# Nanobody mutations against an antibiotic biosynthesis monooxygenase family protein

The target is an antibiotic biosynthesis monooxygenase family protein from Aureivirga.

Target sequence: MKKTKDFTNCYAVIFVSERTDFDEEGYQKMAVEIENLVHKQNGFLGLDFGKDEKRITISYWETLEDIKNWKNNPRHQKAIADGKAKWYKNYSLRICKIEKSYDWELL

Starting nanobody, numbered sequentially along the chain: QVQLVESGGGLVQAGGSLRLSCAASGITVDDYIMAWYRQDPGKQRALVARIYYTGFTRYDDSVKGRFTISRDNAKNTVHLQMNSLKPEDTAVYYCNALLTSRNLGYWGQGTQVTVSS

In silico complex, binder last:
Amino acid sequence: MKKTKDFTNCYAVIFVSERTDFDEEGYQKMAVEIENLVHKQNGFLGLDFGKDEKRITISYWETLEDIKNWKNNPRHQKAIADGKAKWYKNYSLRICKIEKSYDWELL
Amino acid sequence: QVQLVESGGGLVQAGGSLRLSCAASGITVDDYIMAWYRQDPGKQRALVARIYYTGFTRYDDSVKGRFTISRDNAKNTVHLQMNSLKPEDTAVYYCNALLTSRNLGYWGQGTQVTVSS
Repeated sequence: MKKTKDFTNCYAVIFVSERTDFDEEGYQKMAVEIENLVHKQNGFLGLDFGKDEKRITISYWETLEDIKNWKNNPRHQKAIADGKAKWYKNYSLRICKIEKSYDWELL
Repeated sequence: QVQLVESGGGLVQAGGSLRLSCAASGITVDDYIMAWYRQDPGKQRALVARIYYTGFTRYDDSVKGRFTISRDNAKNTVHLQMNSLKPEDTAVYYCNALLTSRNLGYWGQGTQVTVSS
């Protein structure tokens, strides 16, 4: 059985950010809480994370309404507010429709 | 080793019903987002129905009210009840399991559904 994911006609939210030096412990605690919560959201299909000079989070969602519901989640709203207040120097967010999706793996 | 095995496909007249089953081993269906997809010749697989581990379900518009996805945790299976079948429902149907915490997805081998006039 081949492991593949198909996100065709789903949505990606691309969040690119730079951290402040403030409150690393609080940020990590919040990040764990939000990651655990997002996996329980209806419409959430997965997450990719990368870090180099900036932090990049790509989340995958079935519909735009699912993304809106997640944005409006009260705990997520608090995390957004705390991020703007203390954790992020800047960020960008881009909502994209996935026109084609396929995976490749070395056999 | 994860394995998804579909069954219950076949030939049926329009207006009839079929119940597809997906037997899972190596995973617990309760821990996964489970789905049924269909594939028409020369086309990409398309979502038919999905059930989130919360129990929330979603359906393609063309099958709403006719198809029902469900889980049987005791038997570790997922079902697609297909009622009021139409010739345009003819396709190969695939079971899919998605684990969001590990970015892992699994597919079954597919089962043919053929709906005659």

All structures and binding outcomes here are computational predictions, untested by experiment.

Round 1. With R50K and T54N in CDR2, predicted binding is far weaker than for the starting design, which remains the parent. There, R50 packs against target L45 and forms a salt bridge with target E62, while T54 hydrogen-bonds to target N42. The variant has no reliable pose. Lysine keeps the charge but lacks arginine's broad guanidinium group, which may matter, although T54N could equally be responsible.

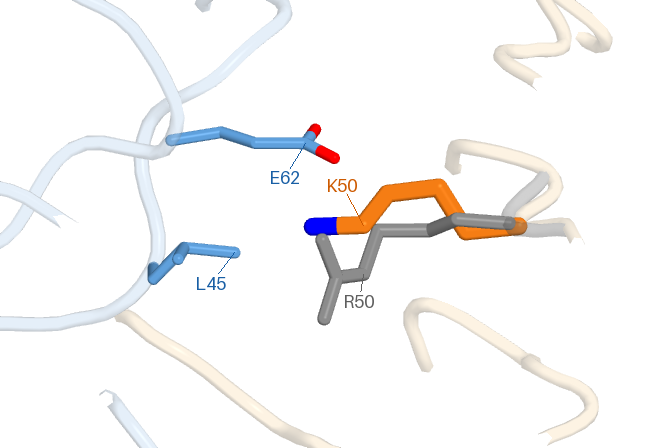
R50K near target L45 and E62, overlaid on the parent's pose, with the old side chain gray, the new one orange and target residues blue. Each close-up shows one of several predicted models, with close polar atoms joined by dashes; the text counts only contacts that most of the models share.

Round 2. T54I, L98V and G105N are predicted to be strongly deleterious, and the parent stands. Isoleucine cannot make T54's hydrogen bond to target N42, and valine shortens a CDR3 side chain that lies against target K5 and L45. Asparagine replaces a glycine whose backbone bonds to that of target T4. With no credible pose, these possible costs cannot be separated.

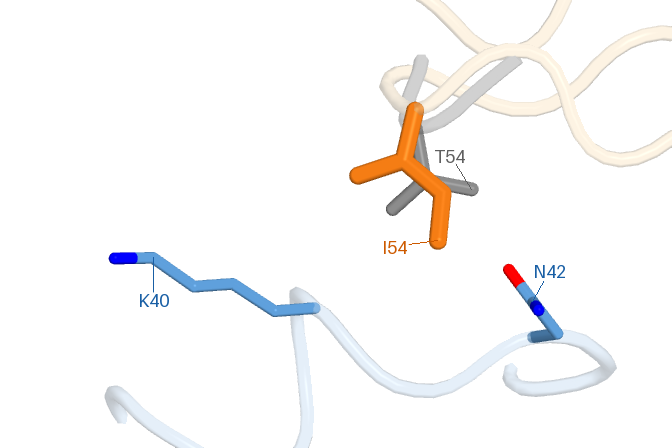
T54I near target K40 and N42, overlaid on the parent's pose.

Round 3. Y52W with R58H is expected to hurt badly and is not kept. The parent's Y52 rests on the target's N42–G43 loop and hydrogen-bonds to E62 and the G43 backbone. Its R58 forms salt bridges with target E62 and D66. Tryptophan is bulkier than tyrosine and has no hydroxyl, while histidine is short and mostly uncharged, so either could explain why the variant finds no convincing placement.

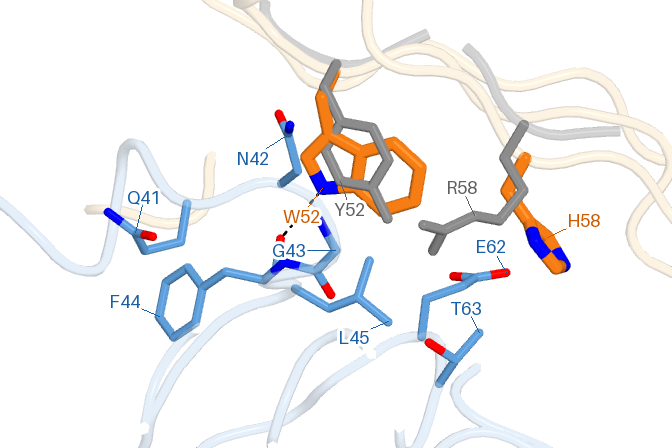
Y52W and R58H with target residues including N42, G43, L45 and E62.

Round 4. The predicted effect of T54S and F56L is positive, and this variant becomes the parent. S54 preserves the hydrogen bond to target N42, and L56 packs against N42 as the phenylalanine did. Elsewhere, binder Y52 gains contact with target L45, while binder N103 loses its hydrogen bond to target D48. Smaller side chains may let CDR2 settle more comfortably against the loop, but neither mutation can be credited alone.

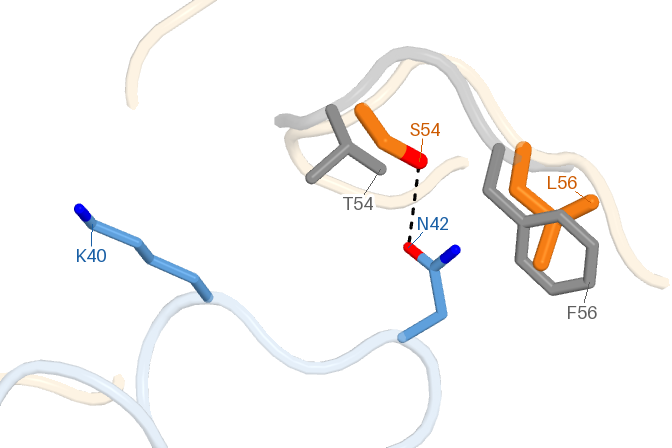
T54S and F56L beside target K40 and N42.

Round 5. G105E and Y106F make predicted binding much weaker, so both are dropped. The backbone bond from G105 to target T4 disappears, and E105 only grazes target residues K3 to D6. F106 does not maintain the tyrosine's packing on target M1 and K3. Binder L4 also loses target M1, and binder R50 and Y52 lose target L45, suggesting that a disturbance at the target's N-terminus spreads across the interface.

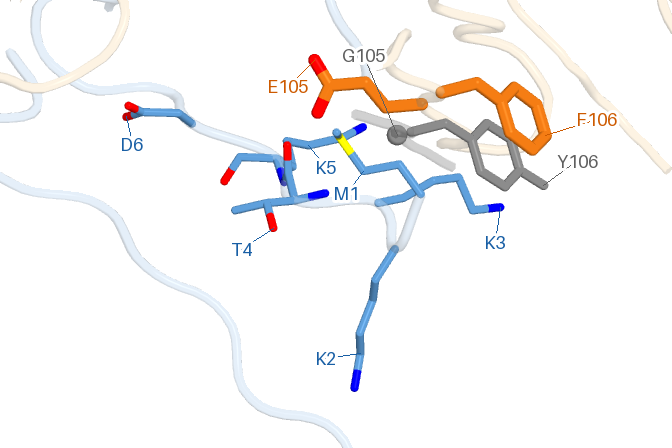
G105E and Y106F along target residues M1 to D6.

Round 6. I33F, Y52L and L98A have a large negative predicted effect, leaving the parent unchanged. In CDR1, I33 only brushes target F44 and L45, whereas binder Y52 and L98 both pack against L45. The variant cannot be placed with confidence. Leucine gives up Y52's hydrogen bond to target E62, and alanine removes most of L98's hydrophobic surface, losses that a larger residue 33 may be unable to offset.

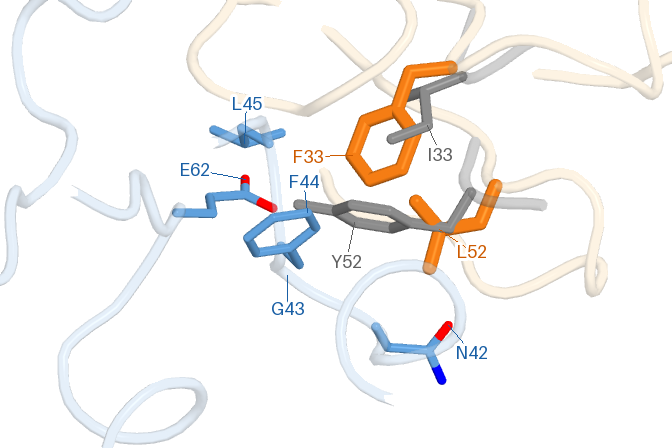
Y52L and I33F near target N42 to L45 and E62, overlaid on the parent's pose.

Round 7. For Y52S, L98I and Y106E, predicted binding is far weaker, and none is retained. Serine has a hydroxyl but probably cannot reach target E62 as Y52 does. Isoleucine reshapes the side chain that meets target K5 and L45, and glutamate replaces a ring that packs on target M1 and K3. No dependable pose emerges to show which matters most.

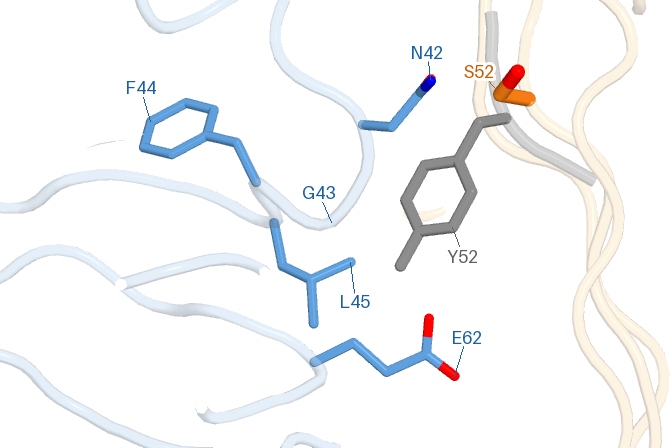
Y52S near target N42, G43, L45 and E62, overlaid on the parent's pose.

Round 8. Y52T, T100F and N103W are expected to hurt severely and are discarded. Besides Y52's contacts, they put two polar CDR3 sites at risk. T100 hydrogen-bonds to H39 in a target helix and fits against target F44, L45 and G46. N103 bonds to the backbone of target L47 and, through its own backbone, to target K5. Large rings may crowd these sites, though the variant gives no trustworthy pose to check.

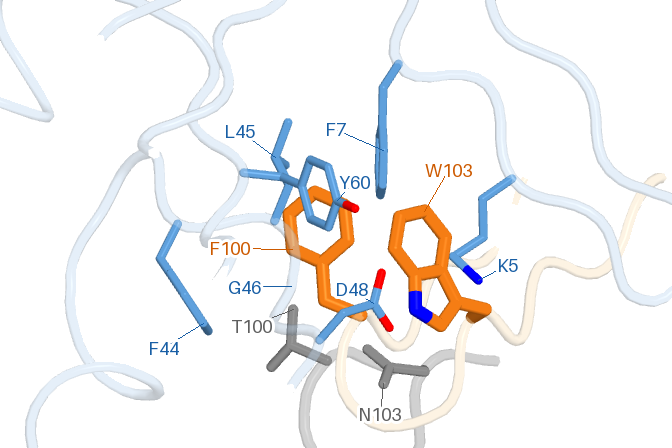
T100F and N103W near target K5, F7, F44 to G46 and D48, overlaid on the parent's pose.

Round 9. Y52K with L104Q is predicted to be highly deleterious, and the parent is retained. L104 makes only glancing contact with target K3 and K5, so losing the well-connected Y52 is the likelier reason that no firm pose is found. Lysine could in principle pair with target E62, but it offers no flat ring to cover N42, G43 and L45.

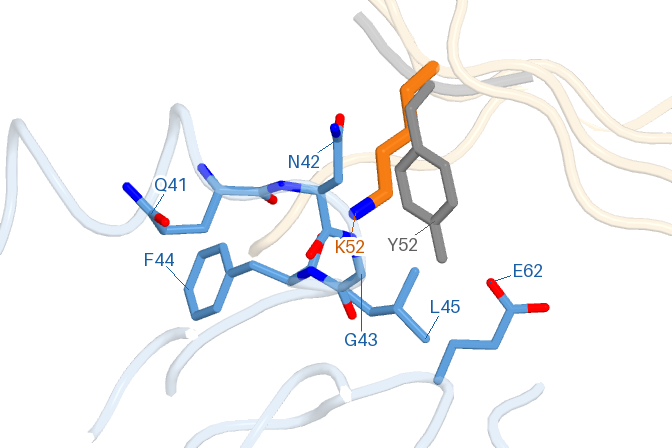
Y52K near target N42 to L45 and E62, overlaid on the parent's pose.

Round 10. I33F and Y52L, this time with L98 intact, give much weaker predicted binding and are set aside. The pose is again unresolved, so L98A is not needed for the loss seen in round 6. Removing the tyrosine's bond to target E62 is a plausible cause, as is crowding by F33 near target F44 and L45.

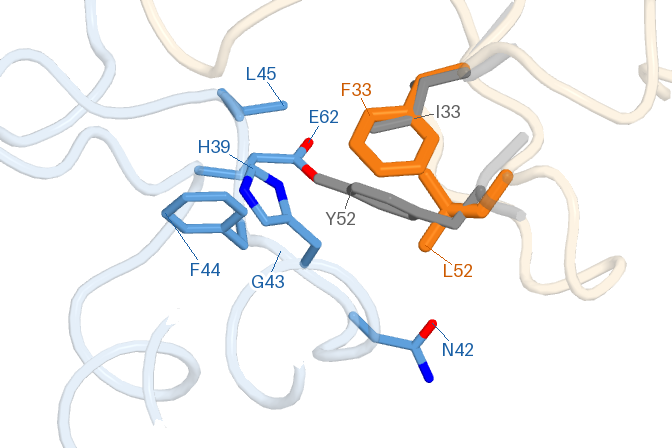
Y52L and I33F near target H39, N42 to L45 and E62, overlaid on the parent's pose.

Round 11. R58H and G105W are predicted to be beneficial, and both pass into the new parent. H58 still packs on target E62 but gives up the salt bridges to E62 and D66. W105 trades glycine's backbone bond with target T4 for packing across target K5, D6 and F7. This broad contact plausibly outweighs the losses, which include binder L4, Y52 and L98 parting from target M1, L45 and K5, respectively. That R58H is tolerated here also points to Y52W as the problem in round 3.

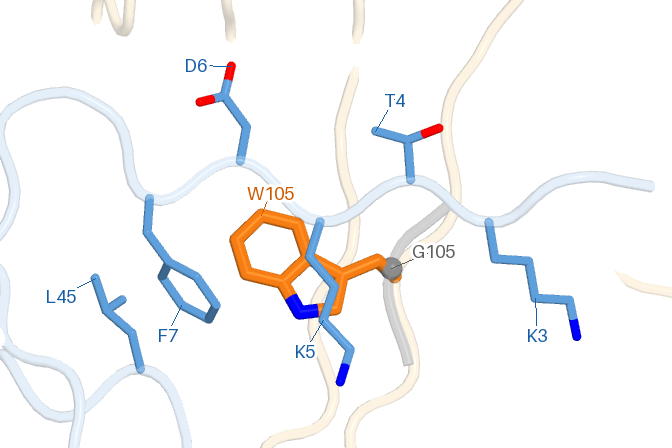
G105W with target residues K3 to F7 and L45.

Round 12. The predicted effect of R50H and L98Q is strongly negative, so the parent stays. Both original residues pack against L45 on a target strand, and R50 also pairs with target E62. The variant has no well-defined pose. Histidine probably cannot sustain that salt bridge, and glutamine brings a polar amide to a hydrophobic contact.

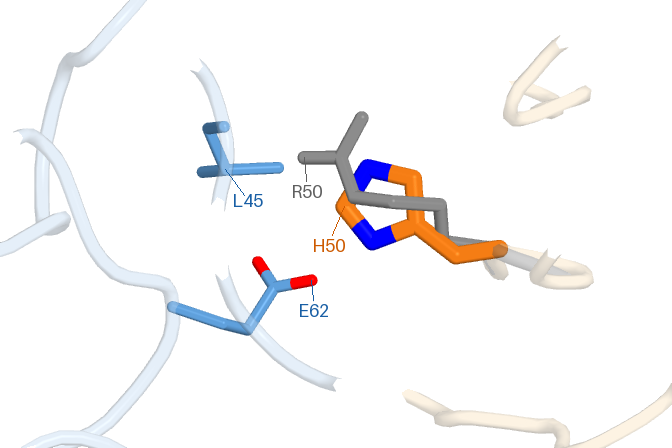
R50H near target L45 and E62, overlaid on the parent's pose.

Round 13. With S54T and N103D, predicted binding is far weaker, and neither is adopted. The pose shifts, residue 54 loses its hydrogen bond to target N42, residue 103 loses its bond to the target L47 backbone, and binder T100 leaves target G46. Since threonine at 54 bonds to N42 in the starting design, N103D is the stronger suspect. Aspartate lacks asparagine's side-chain hydrogen-bond donor and may be repelled by nearby target D48.

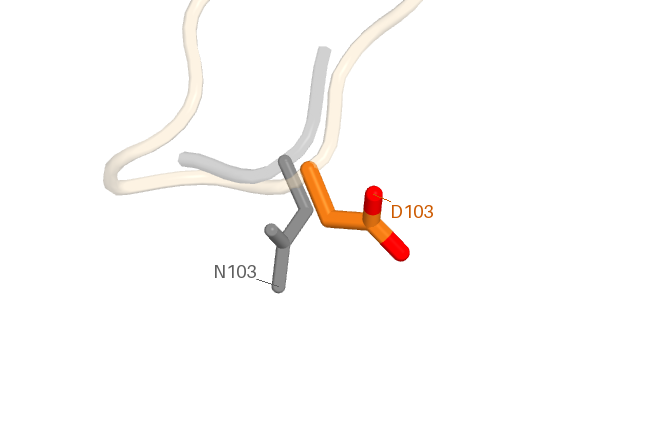
N103D, with the parent overlaid on the new pose and no target residue close enough to draw.

Round 14. L56A, L99D and L104V are expected to help, and the variant takes over as parent. A56 keeps only a faint contact with target N42, where leucine packed against it. Binder residues 99 and 104 have no stable target contact before or after. The contacts do not explain the gain, which may come from the shape of the binder's loops.

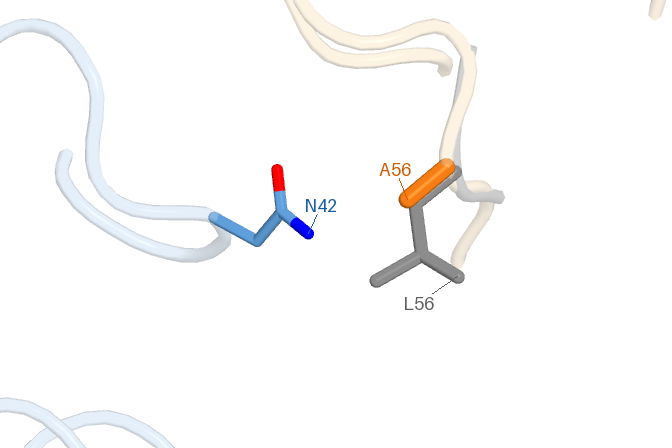
L56A beside target N42.

Round 15. R50N, S54N and W105V are predicted to be very deleterious and are not carried forward. N50 cannot form the salt bridge to target E62, and N54 changes the reach of the group that bonds to target N42. V105 offers much less surface than tryptophan to target K5, D6 and F7. Any of these could account for the lack of a reliable pose.

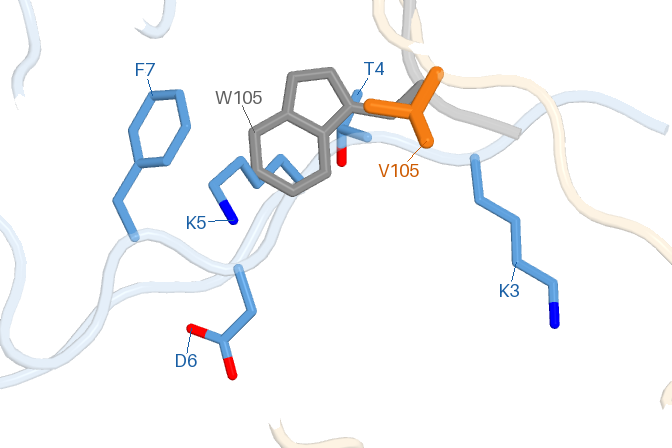
W105V with target residues K3 to F7.

Round 16. S101W with W105F gives weaker predicted binding, and the parent is kept. W101 packs on target E35, N36 and H39, where serine only skimmed H39. F105 keeps target K5 and F7 but loses D6, as does the binder's framework residue Y37. The added contact near H39 apparently fails to compensate for the smaller ring, although W101 may carry a cost of its own.

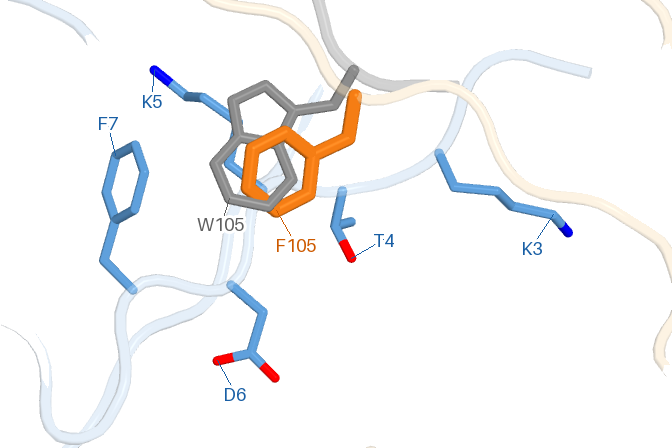
W105F with target residues K3 to F7.

Round 17. Y52L and H58Y are expected to hurt greatly, and the parent holds. Both original residues pack on target E62, and Y52 also hydrogen-bonds to it while covering target N42 and G43. The variant has no credible pose, so a tyrosine at 58 does not appear to substitute for the one removed from 52.

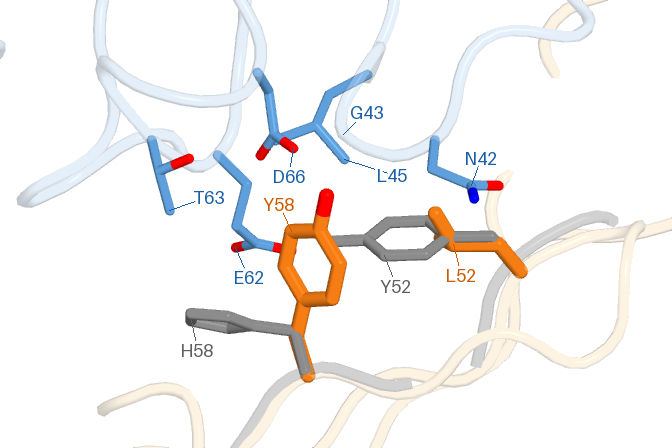
H58Y and Y52L near target N42, G43, L45 and E62, overlaid on the parent's pose.

The best design is the round 14 variant, carrying T54S, F56A, R58H, L99D, L104V and G105W. Its predicted binding is far stronger than that of the starting design, and its interface is modelled with confidence.

Final nanobody: QVQLVESGGGLVQAGGSLRLSCAASGITVDDYIMAWYRQDPGKQRALVARIYYSGATHYDDSVKGRFTISRDNAKNTVHLQMNSLKPEDTAVYYCNALDTSRNVWYWGQGTQVTVSS

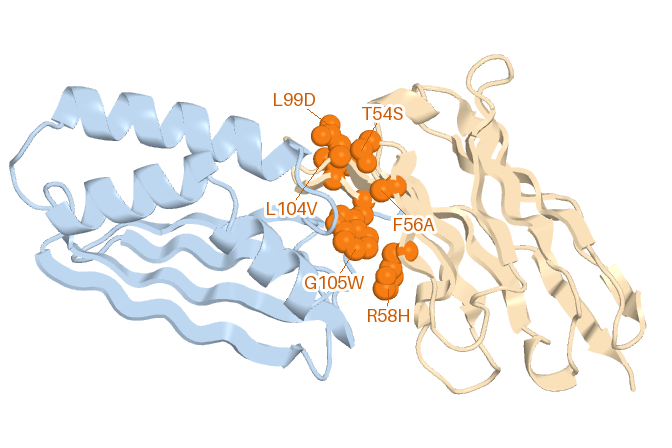
The final complex, with the target pale blue, the binder pale orange and side chains that differ from the start as orange spheres.

Against this target, the predictions favor a binder that engages three regions. At target E62 and the N42–G43 loop, they favor arginine at 50 for the salt bridge, tyrosine at 52 for its ring and hydroxyl, and a small hydroxyl-bearing residue at 54. Alanine suffices at 56 and histidine at 58. Around target H39 and F44 to L47, they favor hydrophobic L98 against L45, with compact T100 and uncharged N103 supplying hydrogen bonds. Along the target's N-terminus, they favor a broad tryptophan at 105 over K5, D6 and F7, supported by binder Y37, Y106 and W107.

The predictions argue against replacing R50, Y52 or L98, shrinking W105, putting large rings at 100 and 103, or placing an acid at 103 or 105. Because every round combines mutations, these preferences are inferred from patterns across variants, and the best supported is to keep Y52.